# Nanobody mutations against a Kineosporia nuclear transport factor 2 family protein

Target sequence: MMSSVLEDLVQASTVSPVAMREVLARYLADEIEVRHQPADPTDGVYPAKTLLEALAQREELFTTLMPDYAETSRVSGDGDEITVELNLTGTLPDGTAIDVRGTDVVLVREGRIVRLTGSFDAEQMRPLVQALQG

Starting nanobody: QVQLVESGGGLVQAGGSLRLSCAASGYTKFIYFMGWYRQAPGKERELVAGIFTGSGYTYYADSVKGRFTISRDNAKNTVYLQMNSLKPEDTAVYYCAAILSVNGYVEYWGQGTQVTVSS

Structure prediction before any mutation:
Amino acid sequence: MMSSVLEDLVQASTVSPVAMREVLARYLADEIEVRHQPADPTDGVYPAKTLLEALAQREELFTTLMPDYAETSRVSGDGDEITVELNLTGTLPDGTAIDVRGTDVVLVREGRIVRLTGSFDAEQMRPLVQALQG
Amino acid sequence: QVQLVESGGGLVQAGGSLRLSCAASGYTKFIYFMGWYRQAPGKERELVAGIFTGSGYTYYADSVKGRFTISRDNAKNTVYLQMNSLKPEDTAVYYCAAILSVNGYVEYWGQGTQVTVSS
Repeated sequence: MMSSVLEDLVQASTVSPVAMREVLARYLADEIEVRHQPADPTDGVYPAKTLLEALAQREELFTTLMPDYAETSRVSGDGDEITVELNLTGTLPDGTAIDVRGTDVVLVREGRIVRLTGSFDAEQMRPLVQALQG
Repeated sequence: QVQLVESGGGLVQAGGSLRLSCAASGYTKFIYFMGWYRQAPGKERELVAGIFTGSGYTYYADSVKGRFTISRDNAKNTVYLQMNSLKPEDTAVYYCAAILSVNGYVEYWGQGTQVTVSS
């Protein structure tokens, strides 16, 4: 039974963020283009392993700041352009509730992920950013 | 919070070398990227070299490839920029930057260190 990037992402989204990263590890091209909205100083083309480690570092940061941190996702689209809608939740040390929506657009070519474009709602991110800045 | 302190700038003749250092303190565990940017008078600030802390992947602007080397001492939370074969065009204020994994929303910048390359 053969599966596609879309089918595997849909399945992983019902399991965990770790499962989602495992699907990425299977399908990422050796070098991938990463874009952010708004633009990030690290936007560019770099090895798949660099992206995978950056995503793991983000999860560790948020879990350290918010022990109840959770990330859920919903996957839609077709075989070539996949949308991953994200929701990040947690409680900051001062008791402020975090509920942040984000979107990743996954571009697929010849069965490989060649580009990721990500964004988070800036208003919803503000309390988290402020907590990290002190 | 993260604090960055640059050092190692100065005046050097063309063809010479300098080594810049940037020491990070505070919440350094969650830094995922550190880089050196430069800004010459009347020009835009540009990324010169950078390093991803997890993978160790390094980036270099085309103008410095083969001449500059970025490295990181994780134990000291310090990045270095070894600048060899310096040219007058490398004259700029060099800034250290650190980015936490929040899609670029949390950036820290040093105060900058002047590098002047005389012809």

The site on this nuclear transport factor 2 family protein combined the helical stretches Lys49–Thr64 and Met125–Gln133, strand residues such as His36, Tyr46 and Phe120, and the Asp40–Thr42 loop. The nanobody reached it with all three CDRs and framework Tyr37. Numbering is sequential along each chain. No nanobody here was made or assayed; all structures and binding effects are predictions. Each mutant was built on, and compared with, the best design so far, the incumbent.

## p.Ser55Asp/p.Tyr105Lys

With p.Ser55Asp/p.Tyr105Lys adopted, the target was predicted to be held more tightly. In CDR2, Asp55 kept serine's hydrogen bond to target Thr50, added one to its backbone and reached target Lys49, plausibly a favorable charge pairing, though a backbone bond to target Glu53 disappeared. In CDR3, Lys105 surrendered tyrosine's bond to the target's Phe120 backbone and only grazed Met125 and Val129. Both mutations were kept, their separate effects unknown.

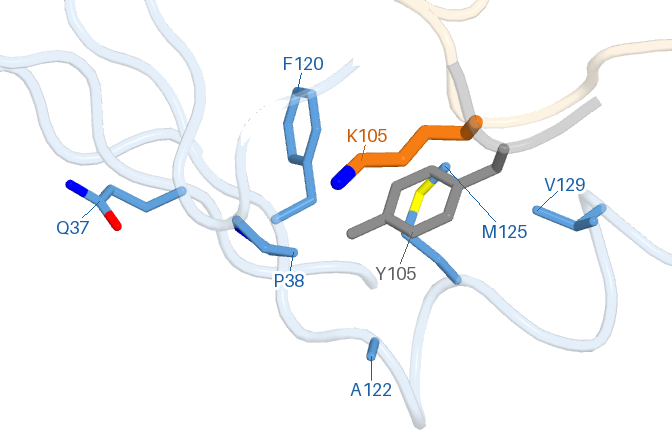
The p.Tyr105Lys mutation near target Phe120, Met125 and Val129, with the old side chain gray, the new one orange and target residues blue. Each close-up shows one of several predicted models, with close polar atoms joined by dashes; some don't hold up in repeat predictions, and the text doesn't count them.

## p.Gly104Val

Judged against the incumbent, p.Gly104Val conferred improved predicted binding. The CDR3 glycine had merely brushed target Asp40, whereas valine nestled against target Phe62 and Met125. Binder Val102 shifted from target Phe62 to Ala54, Leu55 and Arg58, while binder Ile99 and Ser101 lost packing. Covering more hydrophobic surface probably outweighed those losses, and Val104 stayed.

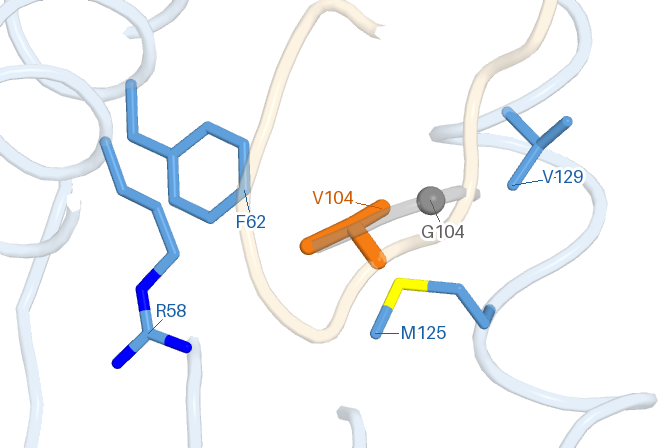
The p.Gly104Val mutation near target Phe62 and Met125, with the old binder superposed on the new pose.

## p.Tyr32Trp/p.Tyr108Thr

The p.Tyr32Trp/p.Tyr108Thr pair was a large loss for predicted binding and was dropped. In CDR1, Trp32 touched target Ala54 as tyrosine had. In CDR3, the short Thr108 lost both tyrosine's hydrogen bond to the target's Leu132 backbone and its contact with Gln133. Bonds from binder Thr53 to target Gln57 and binder Asn103 to target Arg58 also vanished.

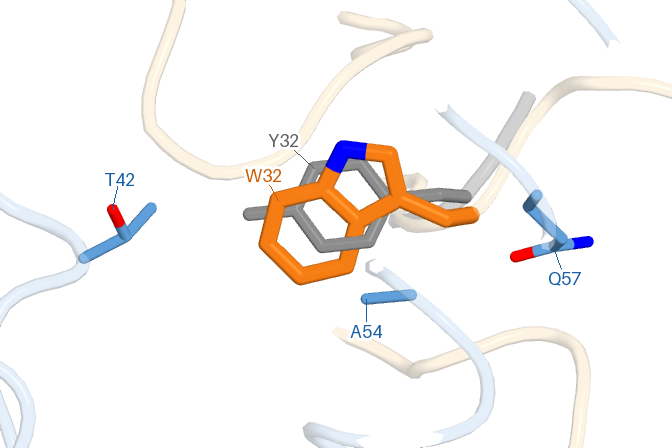
The p.Tyr32Trp mutation beside target Thr42, Ala54 and Gln57.

## p.Tyr57Gly/p.Ser101Tyr

As long as it carried p.Tyr57Gly/p.Ser101Tyr, the nanobody was expected to fall far short of the incumbent. CDR2 Tyr57 had rested against target Tyr46, Pro47 and Thr50, and CDR3 Ser101 had skimmed target Arg58, Leu61 and Phe62. The mutant could not be placed reliably and was discarded. Removing one ring may have cost packing and adding another may have caused crowding, but both ideas remained conjecture.

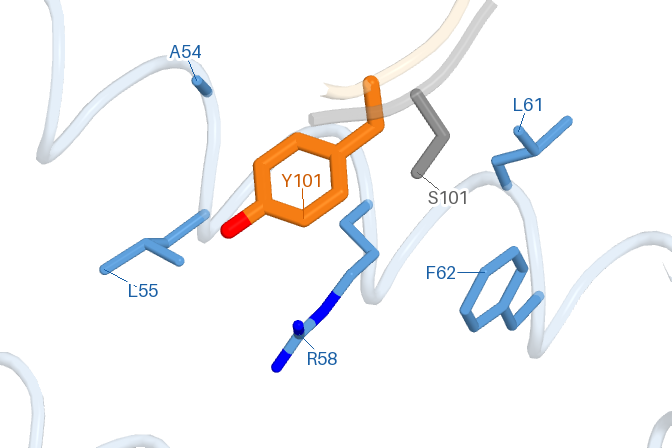
The p.Ser101Tyr mutation among target Arg58, Leu61 and Phe62.

## p.Tyr57Val/p.Lys105Tyr

Versus the incumbent, p.Tyr57Val/p.Lys105Tyr was modelled as much the weaker binder and was set aside. No dependable binding arrangement emerged. Binder Lys105 had hardly engaged target Asp40, and the starting design had accommodated tyrosine there, so suspicion fell on losing binder Tyr57's broad aromatic face.

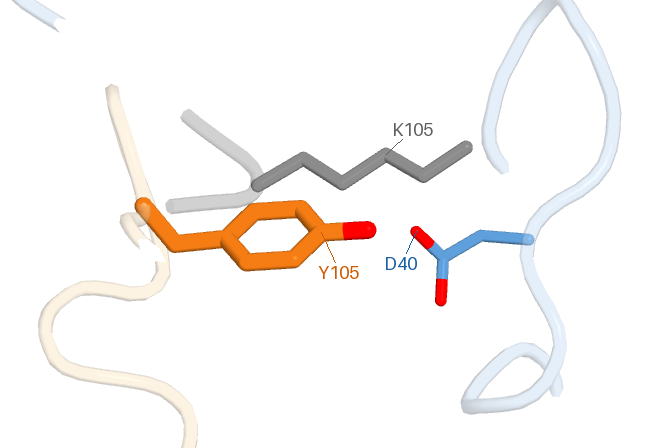
The p.Lys105Tyr mutation near target Asp40, with the mutant superposed on the earlier pose.

## p.Asn103Ser/p.Lys105Arg

Adopting p.Asn103Ser/p.Lys105Arg tightened the predicted hold on the target. Binder Ser103 kept asparagine's hydrogen bond to target His36 and contact with target Phe120, but released target Arg58, which bonded to the backbone of binder Val102. Where lysine had contributed little, binder Arg105 bonded to the target backbone at Pro38 and Ala39, a role suited to arginine's several donors. Binder Ile99 and Glu107 also gained contact with target Pro41. This mutant became the incumbent.

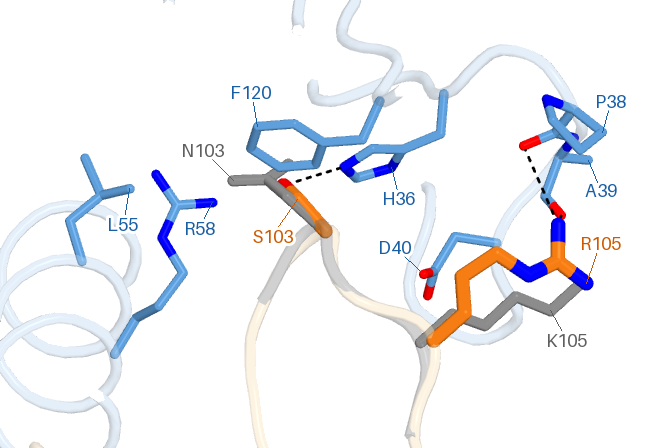
The p.Asn103Ser/p.Lys105Arg mutations with target His36, Pro38, Ala39, Arg58 and Phe120.

## p.Gly54Glu

Compared with the incumbent, p.Gly54Glu diminished computed binding. The CDR2 glycine had lain lightly beside target Glu53 and Gln57; glutamate pressed against that same Glu53. Binder Asp55 also ended up near this acid, losing its contact with target Lys49 and its bond to the target's Thr50 backbone, and binder Thr53 let go of target Gln57. Charge repulsion or a displaced loop could explain the result. Gly54 remained.

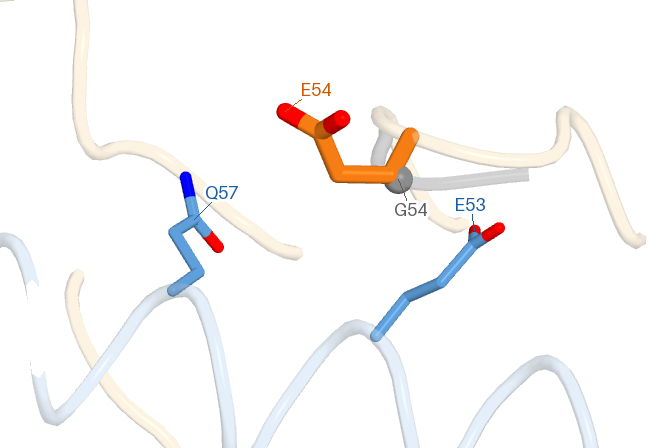
The p.Gly54Glu mutation beside target Glu53 and Gln57.

## p.Ile99Asp/p.Ser101Ala/p.Glu107Ile

The CDR3 triple p.Ile99Asp/p.Ser101Ala/p.Glu107Ile was a predicted gain for binding. Ala101 settled against target Arg58 and Phe62, which the more polar serine had only skimmed. Binder positions 99 and 107 both left target Pro41: Asp99 found no lasting partner, while Ile107 made a backbone hydrogen bond to target Gln133. Framework Leu47 picked up target Pro41 and Thr42, and binder Tyr32 traded a bond to target Thr42 for packing against Gln57. Binder Ser103 lost target Phe120, and binder Arg105 lost target Ala39. All three mutations went forward, none individually creditable.

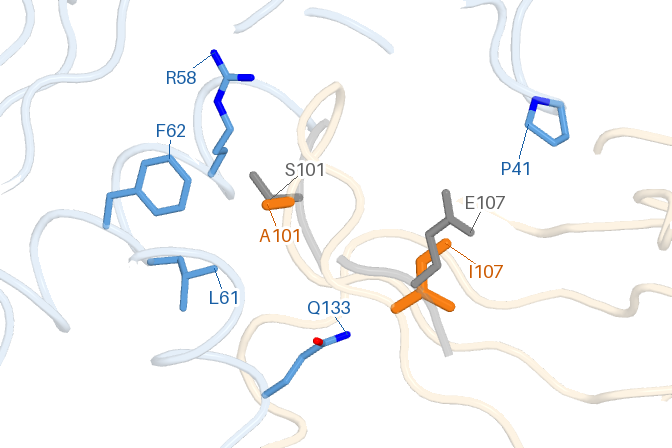
The p.Ser101Ala/p.Glu107Ile mutations with target Pro41, Arg58, Phe62 and Gln133.

## p.Phe52Ser/p.Gly54Gln/p.Val106Tyr

With p.Phe52Ser/p.Gly54Gln/p.Val106Tyr included, the nanobody was predicted to trail the incumbent badly. Binder Phe52 had covered target Tyr46 and Thr50, and binder Val106 had fitted against target Val129 and Leu132. The mutations shrank the first, enlarged the second and added a side chain at binder position 54. Without a trustworthy complex, contacts could not apportion blame, and none was retained.

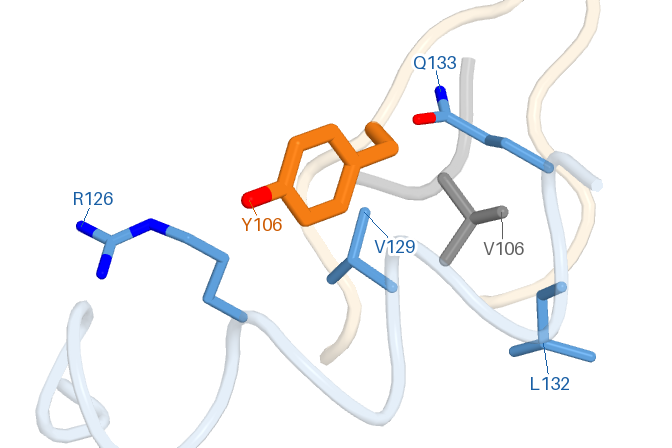
The p.Val106Tyr mutation near target Val129 and Leu132, with the mutant overlaid on the earlier pose.

## p.Asp55Glu/p.Val106Thr

Against the incumbent, p.Asp55Glu/p.Val106Thr was computed to be the weaker binder and was rejected. The longer Glu55 still reached target Lys49 but lost aspartate's hydrogen bonds to target Thr50. Binder Thr106 preserved valine's contacts, although it brought a hydroxyl to a hydrophobic patch. Target Gln57 exchanged binder Tyr32 and Thr53 for the backbone of binder Phe30 and Ile31, apparently insufficient compensation.

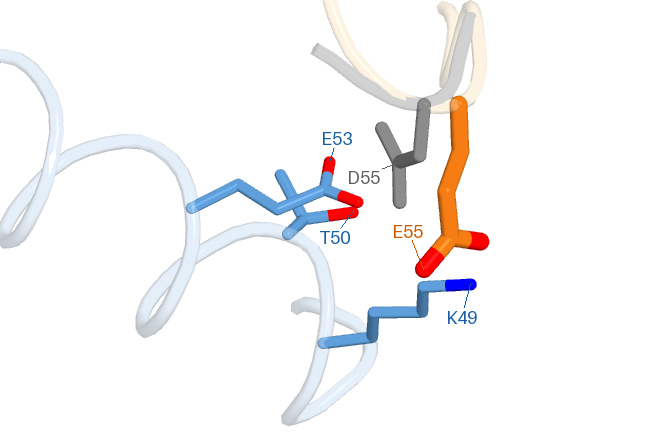
The p.Asp55Glu mutation beside target Lys49, Thr50 and Glu53.

## p.Lys29His/p.Tyr57Met

Had p.Lys29His/p.Tyr57Met been adopted, the predicted grip on the target would have been far weaker. In CDR1, His29 forfeited lysine's salt bridge with target Glu60. Binder Met57 retained target Pro47 but lost Tyr46 and Thr50, suggesting that a flexible chain substituted poorly for a ring. Binder Tyr32 and Thr53 also disengaged from target Gln57. The incumbent stood.

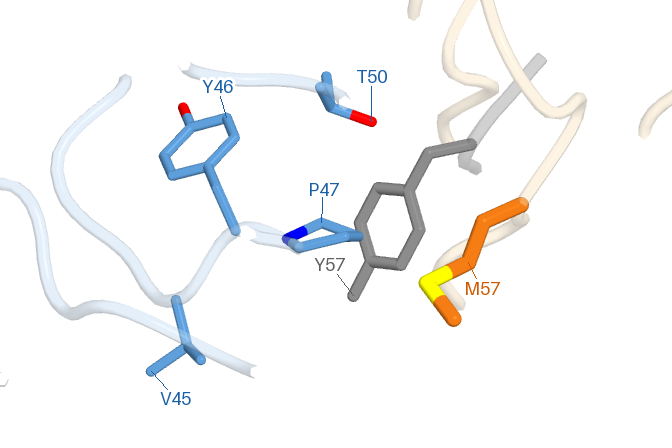
The p.Tyr57Met mutation beside target Tyr46, Pro47 and Thr50.

## p.Tyr32Thr

Judged against the incumbent, p.Tyr32Thr reduced modelled binding. Threonine still touched target Ala54 but no longer met target Gln57, presumably for lack of reach. Elsewhere, binder Asp55 lost target Lys49, while binder Val104 gained target Arg58. Tyr32 was retained.

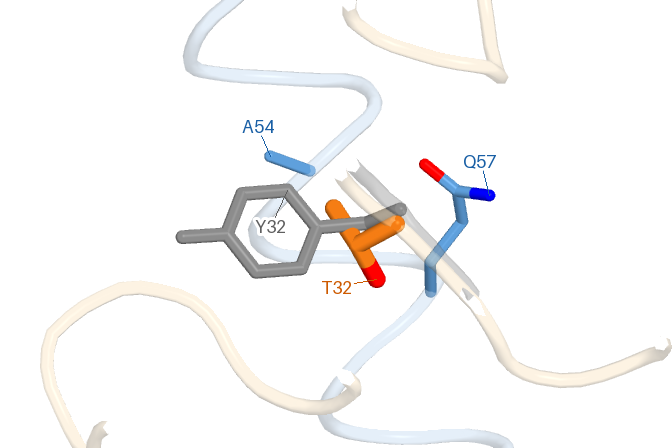
The p.Tyr32Thr mutation near target Ala54 and Gln57.

## p.Gly54Tyr/p.Ile107Tyr

The p.Gly54Tyr/p.Ile107Tyr pair was a loss for predicted binding and went no further. Binder Tyr107 preserved isoleucine's backbone bond to target Gln133. Binder Tyr54 leaned on target Glu53, and despite new hydrogen bonds elsewhere, binder Tyr32 and Thr53 lost target Gln57 and binder Asp55 lost target Lys49. The resemblance to p.Gly54Glu suggested that bulk here disturbed CDR2 even without charge.

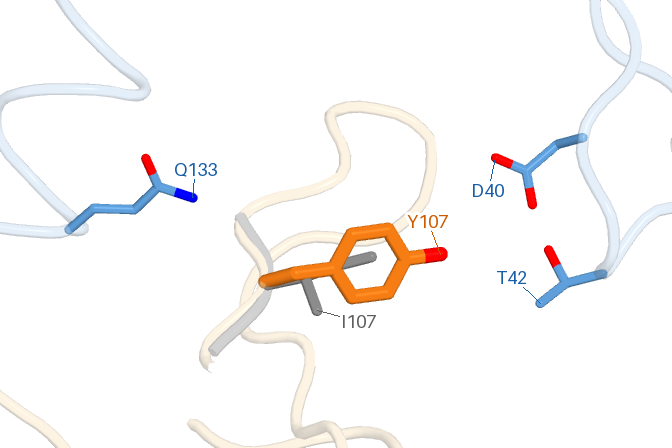
The p.Ile107Tyr mutation with target Asp40, Thr42 and Gln133.

## p.Ser103Thr/p.Tyr108Glu

As long as p.Ser103Thr/p.Tyr108Glu was present, the nanobody was expected to underperform the incumbent by a wide margin. Binder Thr103 bonded to target Arg58 instead of His36. Binder Glu108 stayed against target Gln133 but lost the bond to the target's Leu132 backbone, perhaps because a carboxylate cannot donate as tyrosine's hydroxyl can. Neither mutation was kept.

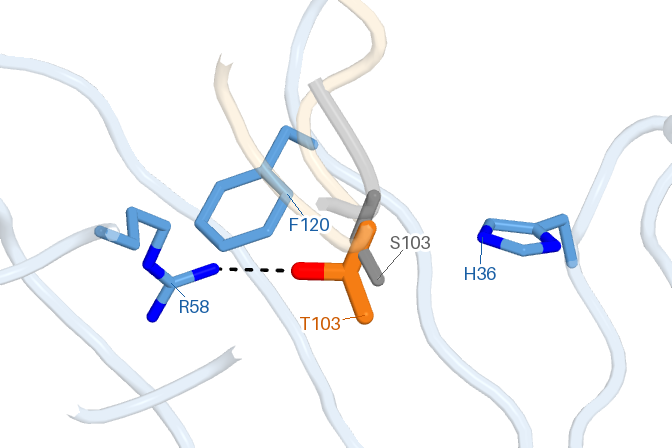
The p.Ser103Thr mutation among target His36, Arg58 and Phe120.

## p.Phe30Leu/p.Tyr32Lys

Versus the incumbent, p.Phe30Leu/p.Tyr32Lys was predicted to bind far more weakly and was abandoned. In CDR1, Phe30 had lain across target Glu60, Leu61 and Thr64, and Tyr32 across target Ala54 and Gln57. Removing both rings plausibly undermined packing along this helix, but the mutant's placement was too uncertain to confirm that.

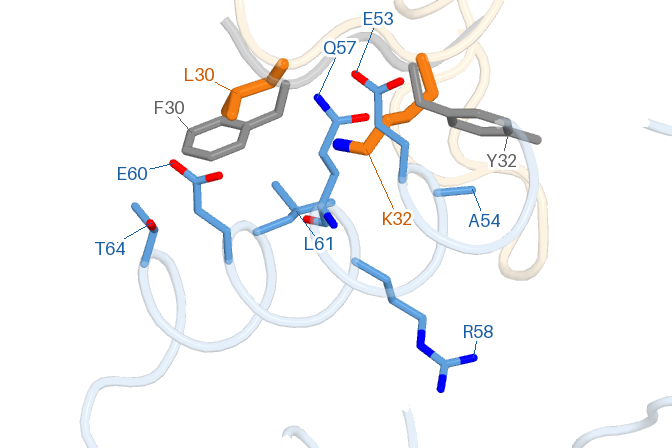
The p.Phe30Leu/p.Tyr32Lys mutations along target Ala54, Gln57, Glu60, Leu61 and Thr64.

## The resulting design and the target's preferences

The best design carried p.Ser55Asp/p.Ile99Asp/p.Ser101Ala/p.Asn103Ser/p.Gly104Val/p.Tyr105Arg/p.Glu107Ile. Its interface was confidently modelled, and its predicted binding far surpassed that of the start.

Final nanobody: QVQLVESGGGLVQAGGSLRLSCAASGYTKFIYFMGWYRQAPGKERELVAGIFTGDGYTYYADSVKGRFTISRDNAKNTVYLQMNSLKPEDTAVYYCAADLAVSVRVIYWGQGTQVTVSS

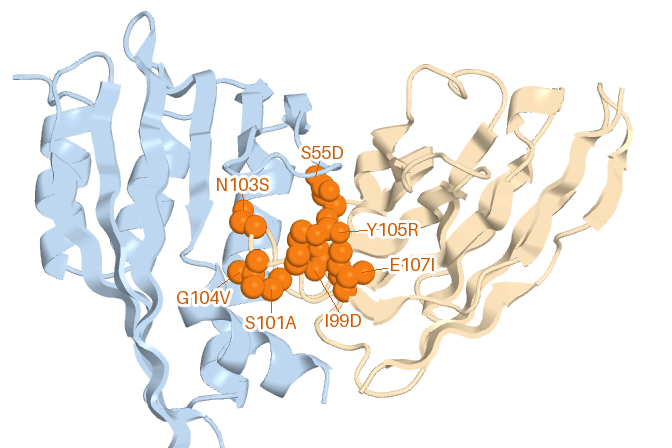
The final complex, with the target pale blue, the nanobody pale orange and side chains differing from the start as orange spheres.

In CDR3, the predictions favored compact nonpolar side chains: Ala101 against target Arg58 and Phe62, Val102 against target Ala54 and Leu55, Val104 against target Phe62, Phe120 and Met125, and Val106 against target Val129 and Leu132. Only Val104's benefit was isolated. Polar anchors surrounded them, with binder Ser103 bonding to target His36, binder Arg105 ending in a salt bridge with target Asp40, and binder Ile107 and Tyr108 bonding to target Gln133 and Leu132.

In CDR1 and CDR2, they favored aromatic Phe30, Tyr32, Phe52 and Tyr57, together with a positive Lys29 facing target Glu60 and a short acidic Asp55 beside target Lys49 and Thr50. Binder Phe33, Tyr37 and Leu47 covered the target's Pro41–Thr42 loop.

The predictions argued against giving binder Gly54 a side chain or shortening binder Tyr32. Every mutant that replaced binder Tyr57 or Tyr108 fared far worse, although each carried another mutation. Loss of the hydrogen bond between binder Thr53 and target Gln57 repeatedly accompanied weaker predicted binding, making it a contact worth preserving.